The target was a bacterial oxygen-binding protein, bacteriohemerythrin: MQRFAWTEQLQTGVPMIDIQHKELVCAVNDLADAIEQGRGSAAIKQLIAFMKYYAEWHFGNEESCAEKYQCPLAEVNRCAHKQFIEMIEELQQQYRDSQADAAIATQIHGKLADWLVNHIMKIDKQIGQHICAHASG

The starting design was an 81-residue minibinder: QSLLSLSDEDFQREFLYQFYEYIEEFFRNLKPQKASGDPRAGEDLETFRFFIERFRRIMRKYGPSEELRRKFRALVEEFKQ

Computed backbone of the complex, before any changes:
Amino acid sequence: MQRFAWTEQLQTGVPMIDIQHKELVCAVNDLADAIEQGRGSAAIKQLIAFMKYYAEWHFGNEESCAEKYQCPLAEVNRCAHKQFIEMIEELQQQYRDSQADAAIATQIHGKLADWLVNHIMKIDKQIGQHICAHASG
Amino acid sequence: QSLLSLSDEDFQREFLYQFYEYIEEFFRNLKPQKASGDPRAGEDLETFRFFIERFRRIMRKYGPSEELRRKFRALVEEFKQ
């Protein structure tokens, strides 16, 4: 399974958003590790649940920041976040229904990793640029 | 003070405080569920254990204040009861 290294290209320029993204990338890589090491379904289930709850918390922070600075993409971002939470909930249910099938866990990792990187690169970086351009300090 | 103007060390400490507050809130919502016999309380208990282990790892990375270390230690001790 592929790991996603944190790189400066993923930075939005808003340090509180970036540190939160870094920990989410770490969690996605930890999911890959857990699957490859055969750590069992309980560890995989808990890591997926953690990522859902952590993402909800992170999305709330990011959405509040985007709204505060009246970012043009704020509503697109909120909709994308809602779709992600719905996706992870569906994947959690598929994993349960499959009796913790390792192939389903691998599929979950791939979908989460792809979504996260694409979302940061396409939406969050633009939100970060807008915030940095309109923030005063 | 704007969060964008904080030093790297101040951002790391602010992140730890905000994440700790979330973890504590998660725990506080979990206690009533456990007492009420909610069928999903067991999964949330295991998720909270995972949050504790994750937060320990993150604290080693970012260097928390002594106050935050004491708060976290007290939270973990309360959970074990």
């Amino acid at each position: 399974m592929q790991r996603f290294a944190w790189t400066e290209q993923l930075q939005t320029g808003v340090p509180m958003i970036d540190i939160q993204h870094k920990e989410l990338v770490c969690a996605v890589n930890d999911l890959a590790d857990a699957i490859e090491q055969g750590r069992g379904s309980a560890a995989i289930k808990q890591l997926i649940a953690f990522m859902k709850y952590y993402a909800e918390w992170h999305f709330g922070n990011e959405e509040s920041c985007a709204e505060k600075y009246q970012c043009p993409l704020a509503e697109v971002n909120r909709c994308a976040h809602k779709q992600f939470i719905e996706m992870i909930e569906e994947l959690q249910q598929q994993y349960r229904d499959s009796q913790a099938d390792a192939a389903i866990a691998t599929q979950i990792h791939g979908k989460l990793a792809d979504w996260l990187v694409n979302h940061i690169m396409k939406i969050d970086k633009q939100i970060g640029q807008h915030i940095c351009a309109h923030a005063s300090g | 003070q704007s969060l964008l103007s904080l030093s790297d060390e101040d951002f790391q400490r602010e992140f730890l405080y905000q994440f700790y507050e979330y973890i504590e809130e998660f725990f506080r919502n979990l206690k009533p569920q456990k007492a009420s016999g909610d069928p999903r309380a067991g999964e949330d208990l295991e998720t909270f254990r995972f949050f504790i282990e994750r937060f320990r790892r993150i604290m080693r990375k970012y260097g928390p204040s002594e106050e935050l270390r004491r708060k976290f230690r007290a939270l973990v001790e309360e959970f074990k009861q």

The site lay mostly on the target's helices. It comprised a largely nonpolar patch around P15, M16 and I19, an aromatic cluster of F50, Y53, Y54 and W57, and the acidic residues E23 and D30. Helix 1 of the binder laid F11, F15, F19, Y22 and F26 across the first two regions. Helix 2 met the aromatic cluster through its own F50 and F51, and offered R54, R57 and K61 to the acids. All structures and binding effects described here were computed, and would have to be confirmed by experiment. Each variant was compared with the best design up to that point, called the parent sequence.

The variant F11L/F19D/D44A/R57L was predicted to bind worse than the starting design. L11 still covered the target's P15 and M16 and also reached I19, but D19 only grazed the aromatic cluster against which phenylalanine had packed. A44 lost the hydrogen bond to target Y53, and L57 the salt bridge to target D30. Placing a carboxylate against aromatic rings was probably costly, although the four effects could not be separated.

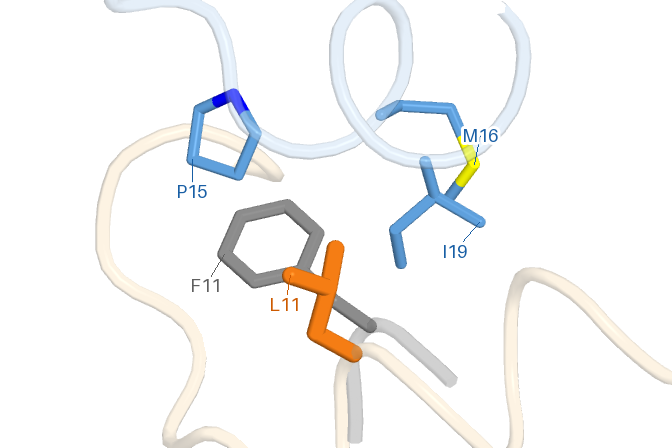
F11L beside target P15, M16 and I19, with the old side chain in gray, the new one in orange and target residues in blue. Each close-up shows one of several predicted models, with close polar atoms joined by dashes; a bond that most other predictions lack is treated as absent in the text.

S2G/Q18E/E46H/R54A came out far behind in the prediction. The binder's R54 had packed against target A27 and F50 while pairing with D30, whereas alanine offered no charge and little reach. Positions 2 and 18 made little or no contact in either form, and H46 gained packing on target Q46. The truncation at 54 was thus the likeliest cause.

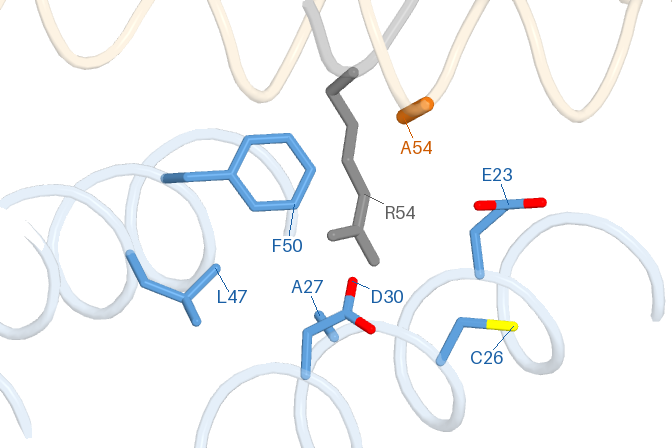
R54A with target E23, C26, A27, D30, L47 and F50.

E14R/F19Y/E43D/Y62H was predicted to be deleterious. R14 stayed on target M16, but Y19 lost contact with target F50, and D43 paired with target K45 instead of R96. The shorter H62 kept its packing on target I19 without tyrosine's hydrogen bond to E23. Target E23 also lost the binder's K61 while gaining R54, so disturbed pairing around this acid may have contributed.

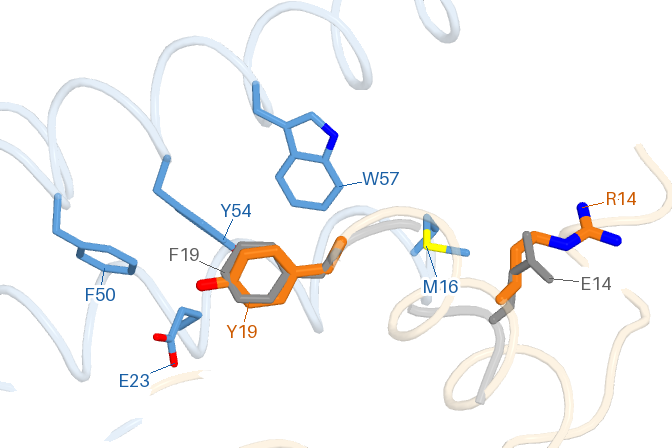
F19Y and E14R with target M16, E23, F50, Y54 and W57.

For Q18Y/F50M/F51I/R54T, the prediction was much worse binding. The variant could not be placed reliably on the target, leaving only the old contacts to interpret. Binder F50, F51 and R54 had all rested against target F50, and replacing them together plausibly dismantled that packing, along with one salt bridge to D30.

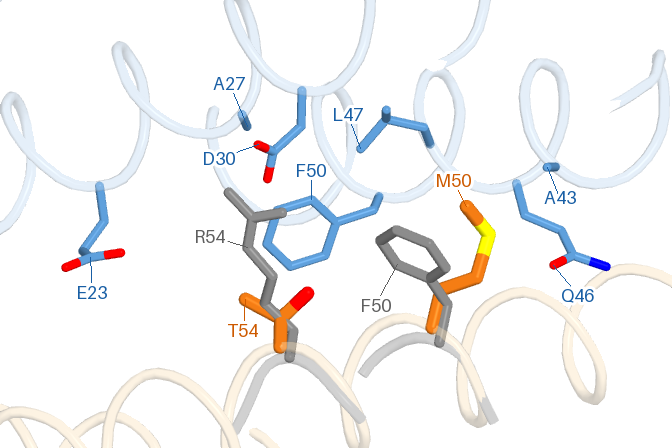
R54T and F50M, laid onto the parent's pose, with target E23, A27, D30, A43, Q46, L47 and F50.

The single change I58M came out ahead in the prediction. Methionine packed on target E23, as isoleucine had, and the binder's Y62 now packed on that glutamate as well as hydrogen bonding to it. A flexible, unbranched side chain may have fitted better along the glutamate's aliphatic stem. This variant became the parent sequence.

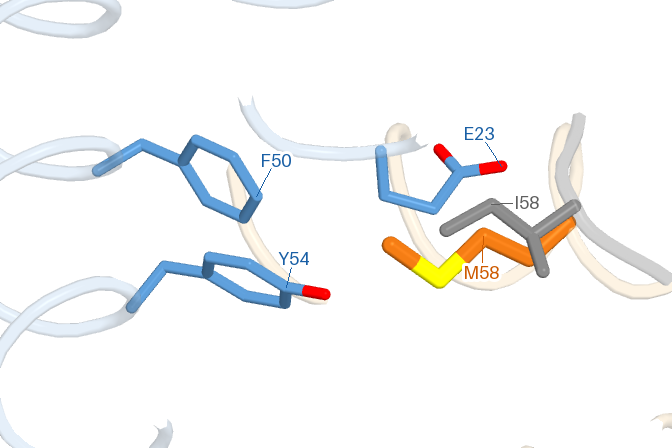
I58M with target E23, F50 and Y54.

F51V was predicted to be neutral and was not retained. Phenylalanine had packed against target F50 and Y53, whereas valine scarcely reached F50. The binder's Y22 gained packing on Y53, which may have compensated. A large ring at 51 appeared dispensable.

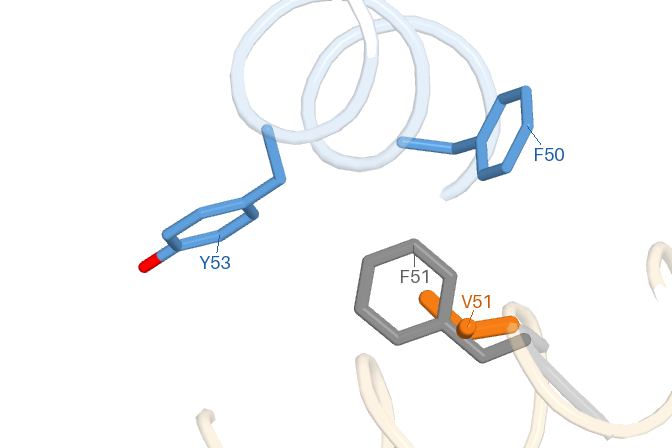
F51V with target F50 and Y53.

R54K likewise left predicted binding about the same, and the parent sequence stood. Lysine preserved the salt bridge to target D30 and the packing on target F50, giving up the contact with A27. Set beside the earlier alanine and threonine variants, this suggested that a long, positively charged side chain mattered more than arginine itself.

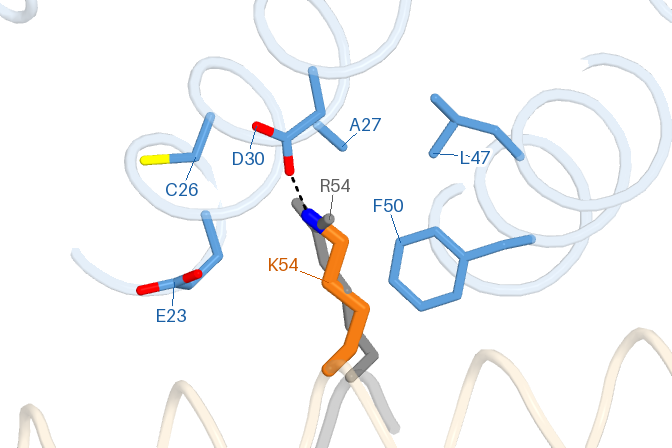
R54K with target E23, C26, A27, D30, L47 and F50.

The combination E14D/F15D/E43Y/D44N fell far behind in the prediction. No dependable model of the complex emerged. In the parent sequence, binder F15 had lain among target I19, Q20, E23, Y54 and W57, where aspartate would remove a broad nonpolar surface and bring negative charge close to E23. E43Y also removed the charge that had paired with target R96, so F15D was a suspect rather than an established cause.

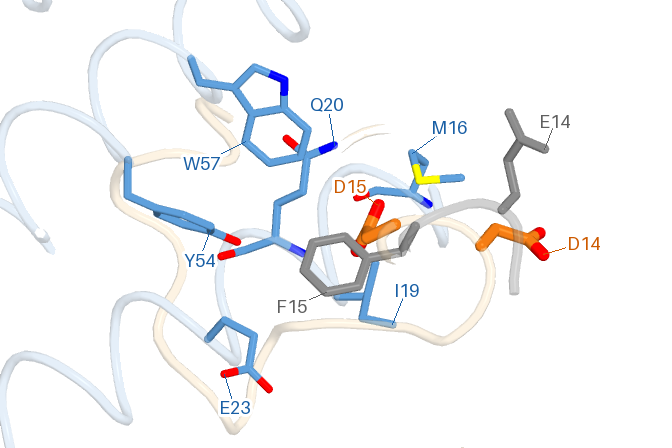
F15D and E14D, laid onto the parent's pose, with target M16, I19, Q20, E23, Y54 and W57.

F11L/Y22D/F51V/R54K was predicted to bind better. L11 packed on both P15 and M16 of the target, where phenylalanine in the parent sequence had held only P15. Y22 had hydrogen bonded to the backbone of target Y53; D22 made hydrogen bonds to that residue through both backbone and side-chain atoms and still lay against W57. V51 packed on target F50 and Y53, and K54 kept the bridge to D30. The binder's F19 also gained Y53, while D44 lost its hydrogen bond to it.

Since F51V and R54K had each been neutral alone, the gain probably involved F11L, Y22D or the way the changes fitted together. Smaller side chains at 22 and 51 may have allowed the binder to settle differently around target Y53. All four changes were carried into the new parent sequence.

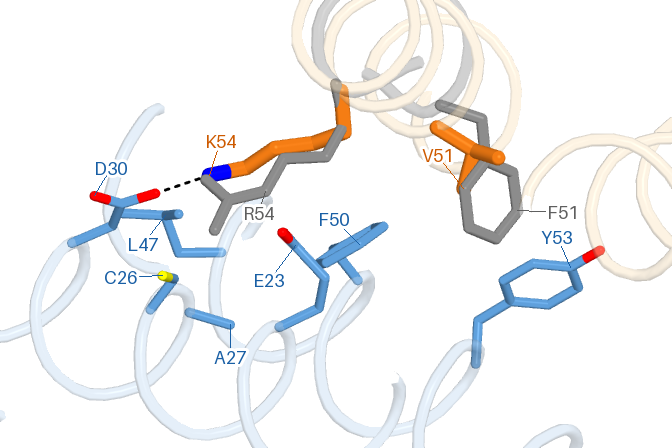
R54K and F51V with target E23, C26, A27, D30, L47, F50 and Y53.

With S5Y/F19L/N29R/K61R, the prediction hardly moved, and the parent sequence was kept. Positions 5 and 29 had no lasting contact with the target before or after, and R61 maintained the salt bridge to E23. L19 gave up target Y53 but still packed on Y54 and W57, suggesting that a nonpolar aliphatic residue could do much of phenylalanine's work there.

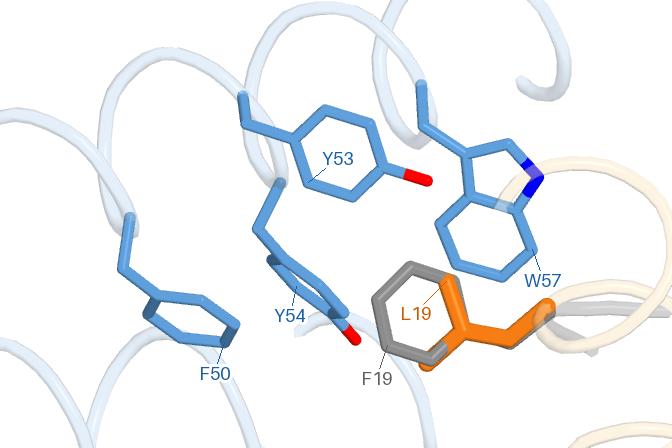
F19L with target F50, Y53, Y54 and W57.

F15M on its own was predicted to be deleterious. Methionine touched the same target residues as phenylalanine, namely M16, I19, Q20, E23 and W57, so its own contacts did not explain the result. Elsewhere, binder Q12 and F19 gained packing, but T47 and V51 lost theirs and R57 lost its bridge to target D30. The rigid ring may have filled the site better and helped to hold both helices in position.

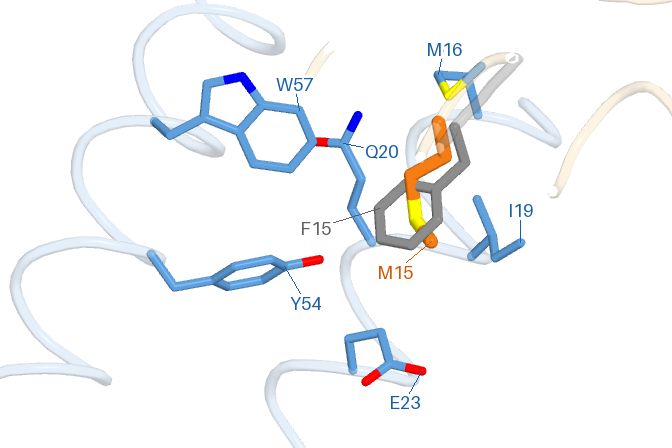
F15M with target M16, I19, Q20, E23, Y54 and W57.

L11H/F15Y/F19H/F50L was predicted to bind far worse. Its position on the target was too uncertain for new contacts to be assigned. Three changes added polar groups to the face of helix 1 that had covered target M16, I19 and W57, and the fourth shrank the binder's contact with target Q46, L47 and F50. Burying polar atoms without partners could account for the outcome.

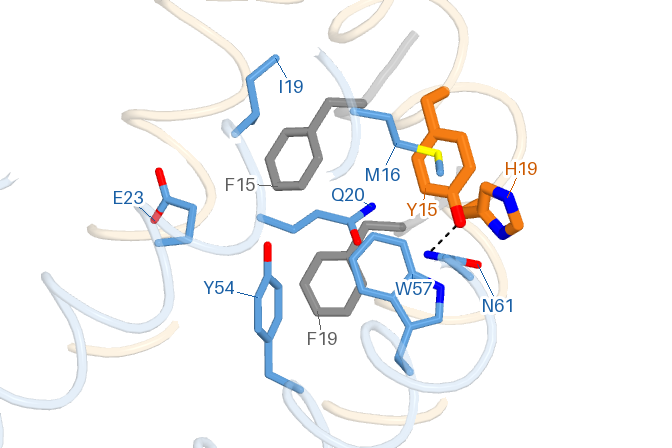
F15Y and F19H, laid out with target M16, I19, Q20, E23, Y54, W57 and N61.

Tested alone, K61R came out level with the parent sequence in the prediction and was not adopted. Arginine formed the same salt bridge to target E23 as lysine, so either basic residue seemed adequate.

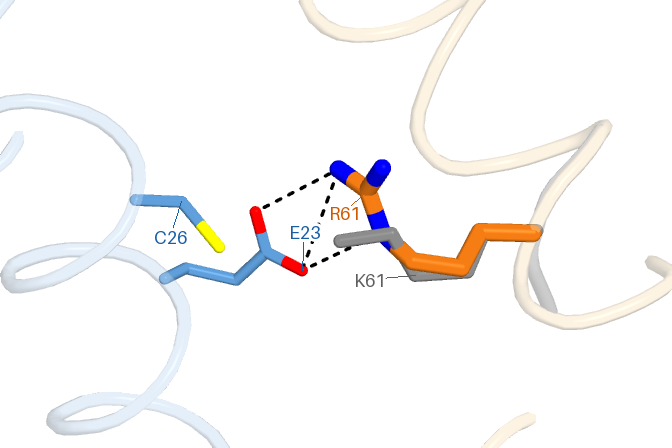
K61R with target E23 and C26.

L3F/E14G/F15W/R57F came out behind in the prediction. F3 gained packing on target V14 and Y69, and W15 stayed in the phenylalanine site, exchanging target Q20 for Y54. However, G14 lost target M16, and F57 made no stable contact where arginine had paired with D30. These losses, perhaps with glycine's tendency to weaken a helix, may have outweighed the added packing. The effect of tryptophan itself remained unresolved.

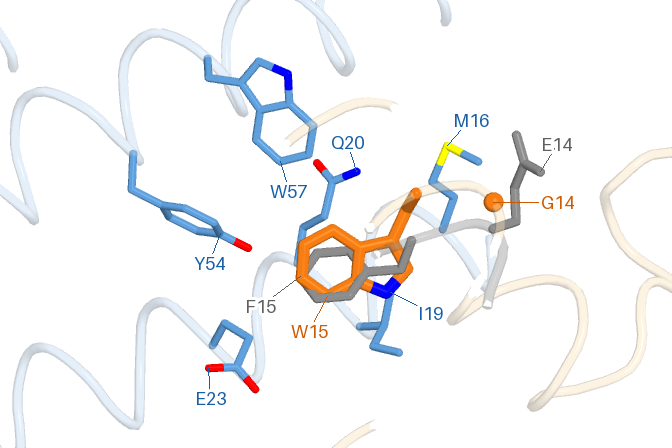
F15W and E14G with target M16, I19, Q20, E23, Y54 and W57.

Q18Y was predicted to make little difference, leaving the parent sequence in place. Glutamine had only brushed the target. Tyrosine packed on target M16, but the binder's E14 lost its contact with the same residue, so one contact apparently replaced another.

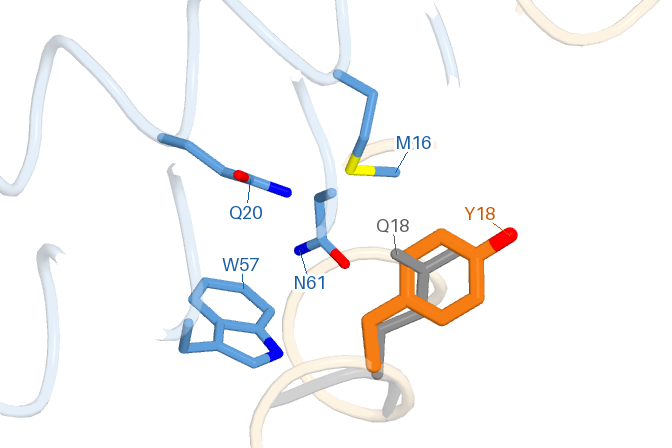
Q18Y with target M16, Q20, W57 and N61.

F26Y was also neutral in the prediction and was not kept. Both rings packed on target Y53, and the added hydroxyl made no new hydrogen bond to the target.

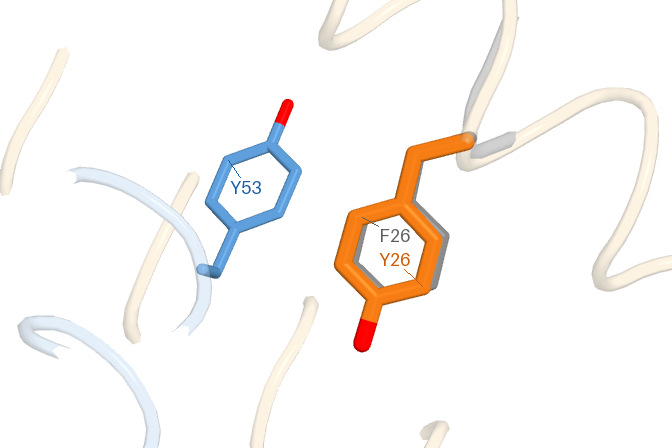
F26Y with target Y53.

The best design overall carried F11L/Y22D/F51V/R54K/I58M. It was predicted to bind far better than the starting design, and its interface was modelled with confidence.

Its sequence was: QSLLSLSDEDLQREFLYQFYEDIEEFFRNLKPQKASGDPRAGEDLETFRFVIEKFRRMMRKYGPSEELRRKFRALVEEFKQ

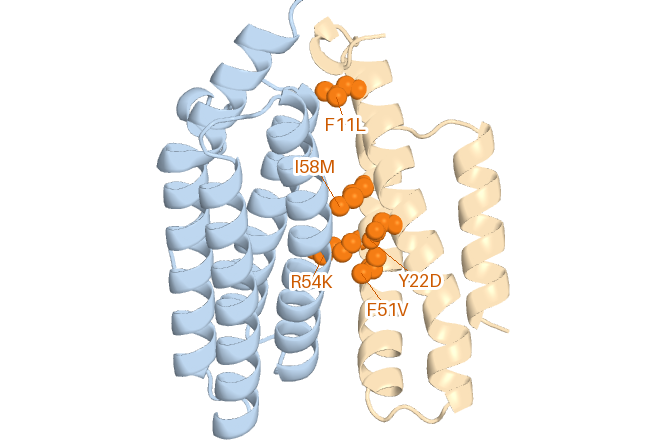
The final complex, with the target in pale blue, the binder in pale orange and side chains that differ from the start as orange spheres.

Taken together, the predictions favored a nonpolar face on binder helix 1, with leucine at 11 over target P15 and M16, phenylalanine at 15 between I19 and W57, and phenylalanine or possibly leucine at 19 against the aromatic cluster. Around target Y53, the favored design combined a hydrogen-bonding aspartate at 22 with an aromatic ring at 26, and valine sufficed at 51. On helix 2, phenylalanine at 50 covered target Q46, L47 and F50, though it was never changed alone. The target's acids were best met by lysine or arginine at 54 and arginine at 57 for D30, and by methionine at 58, lysine or arginine at 61 and tyrosine at 62 for E23.

The predictions argued against replacing F15, even with methionine. More tentatively, because these changes came in groups, they disfavored polar or charged residues at 15 and 19 and the loss of positive charge at 54 or 57. Extra bulk at the margins of the interface brought no predicted advantage.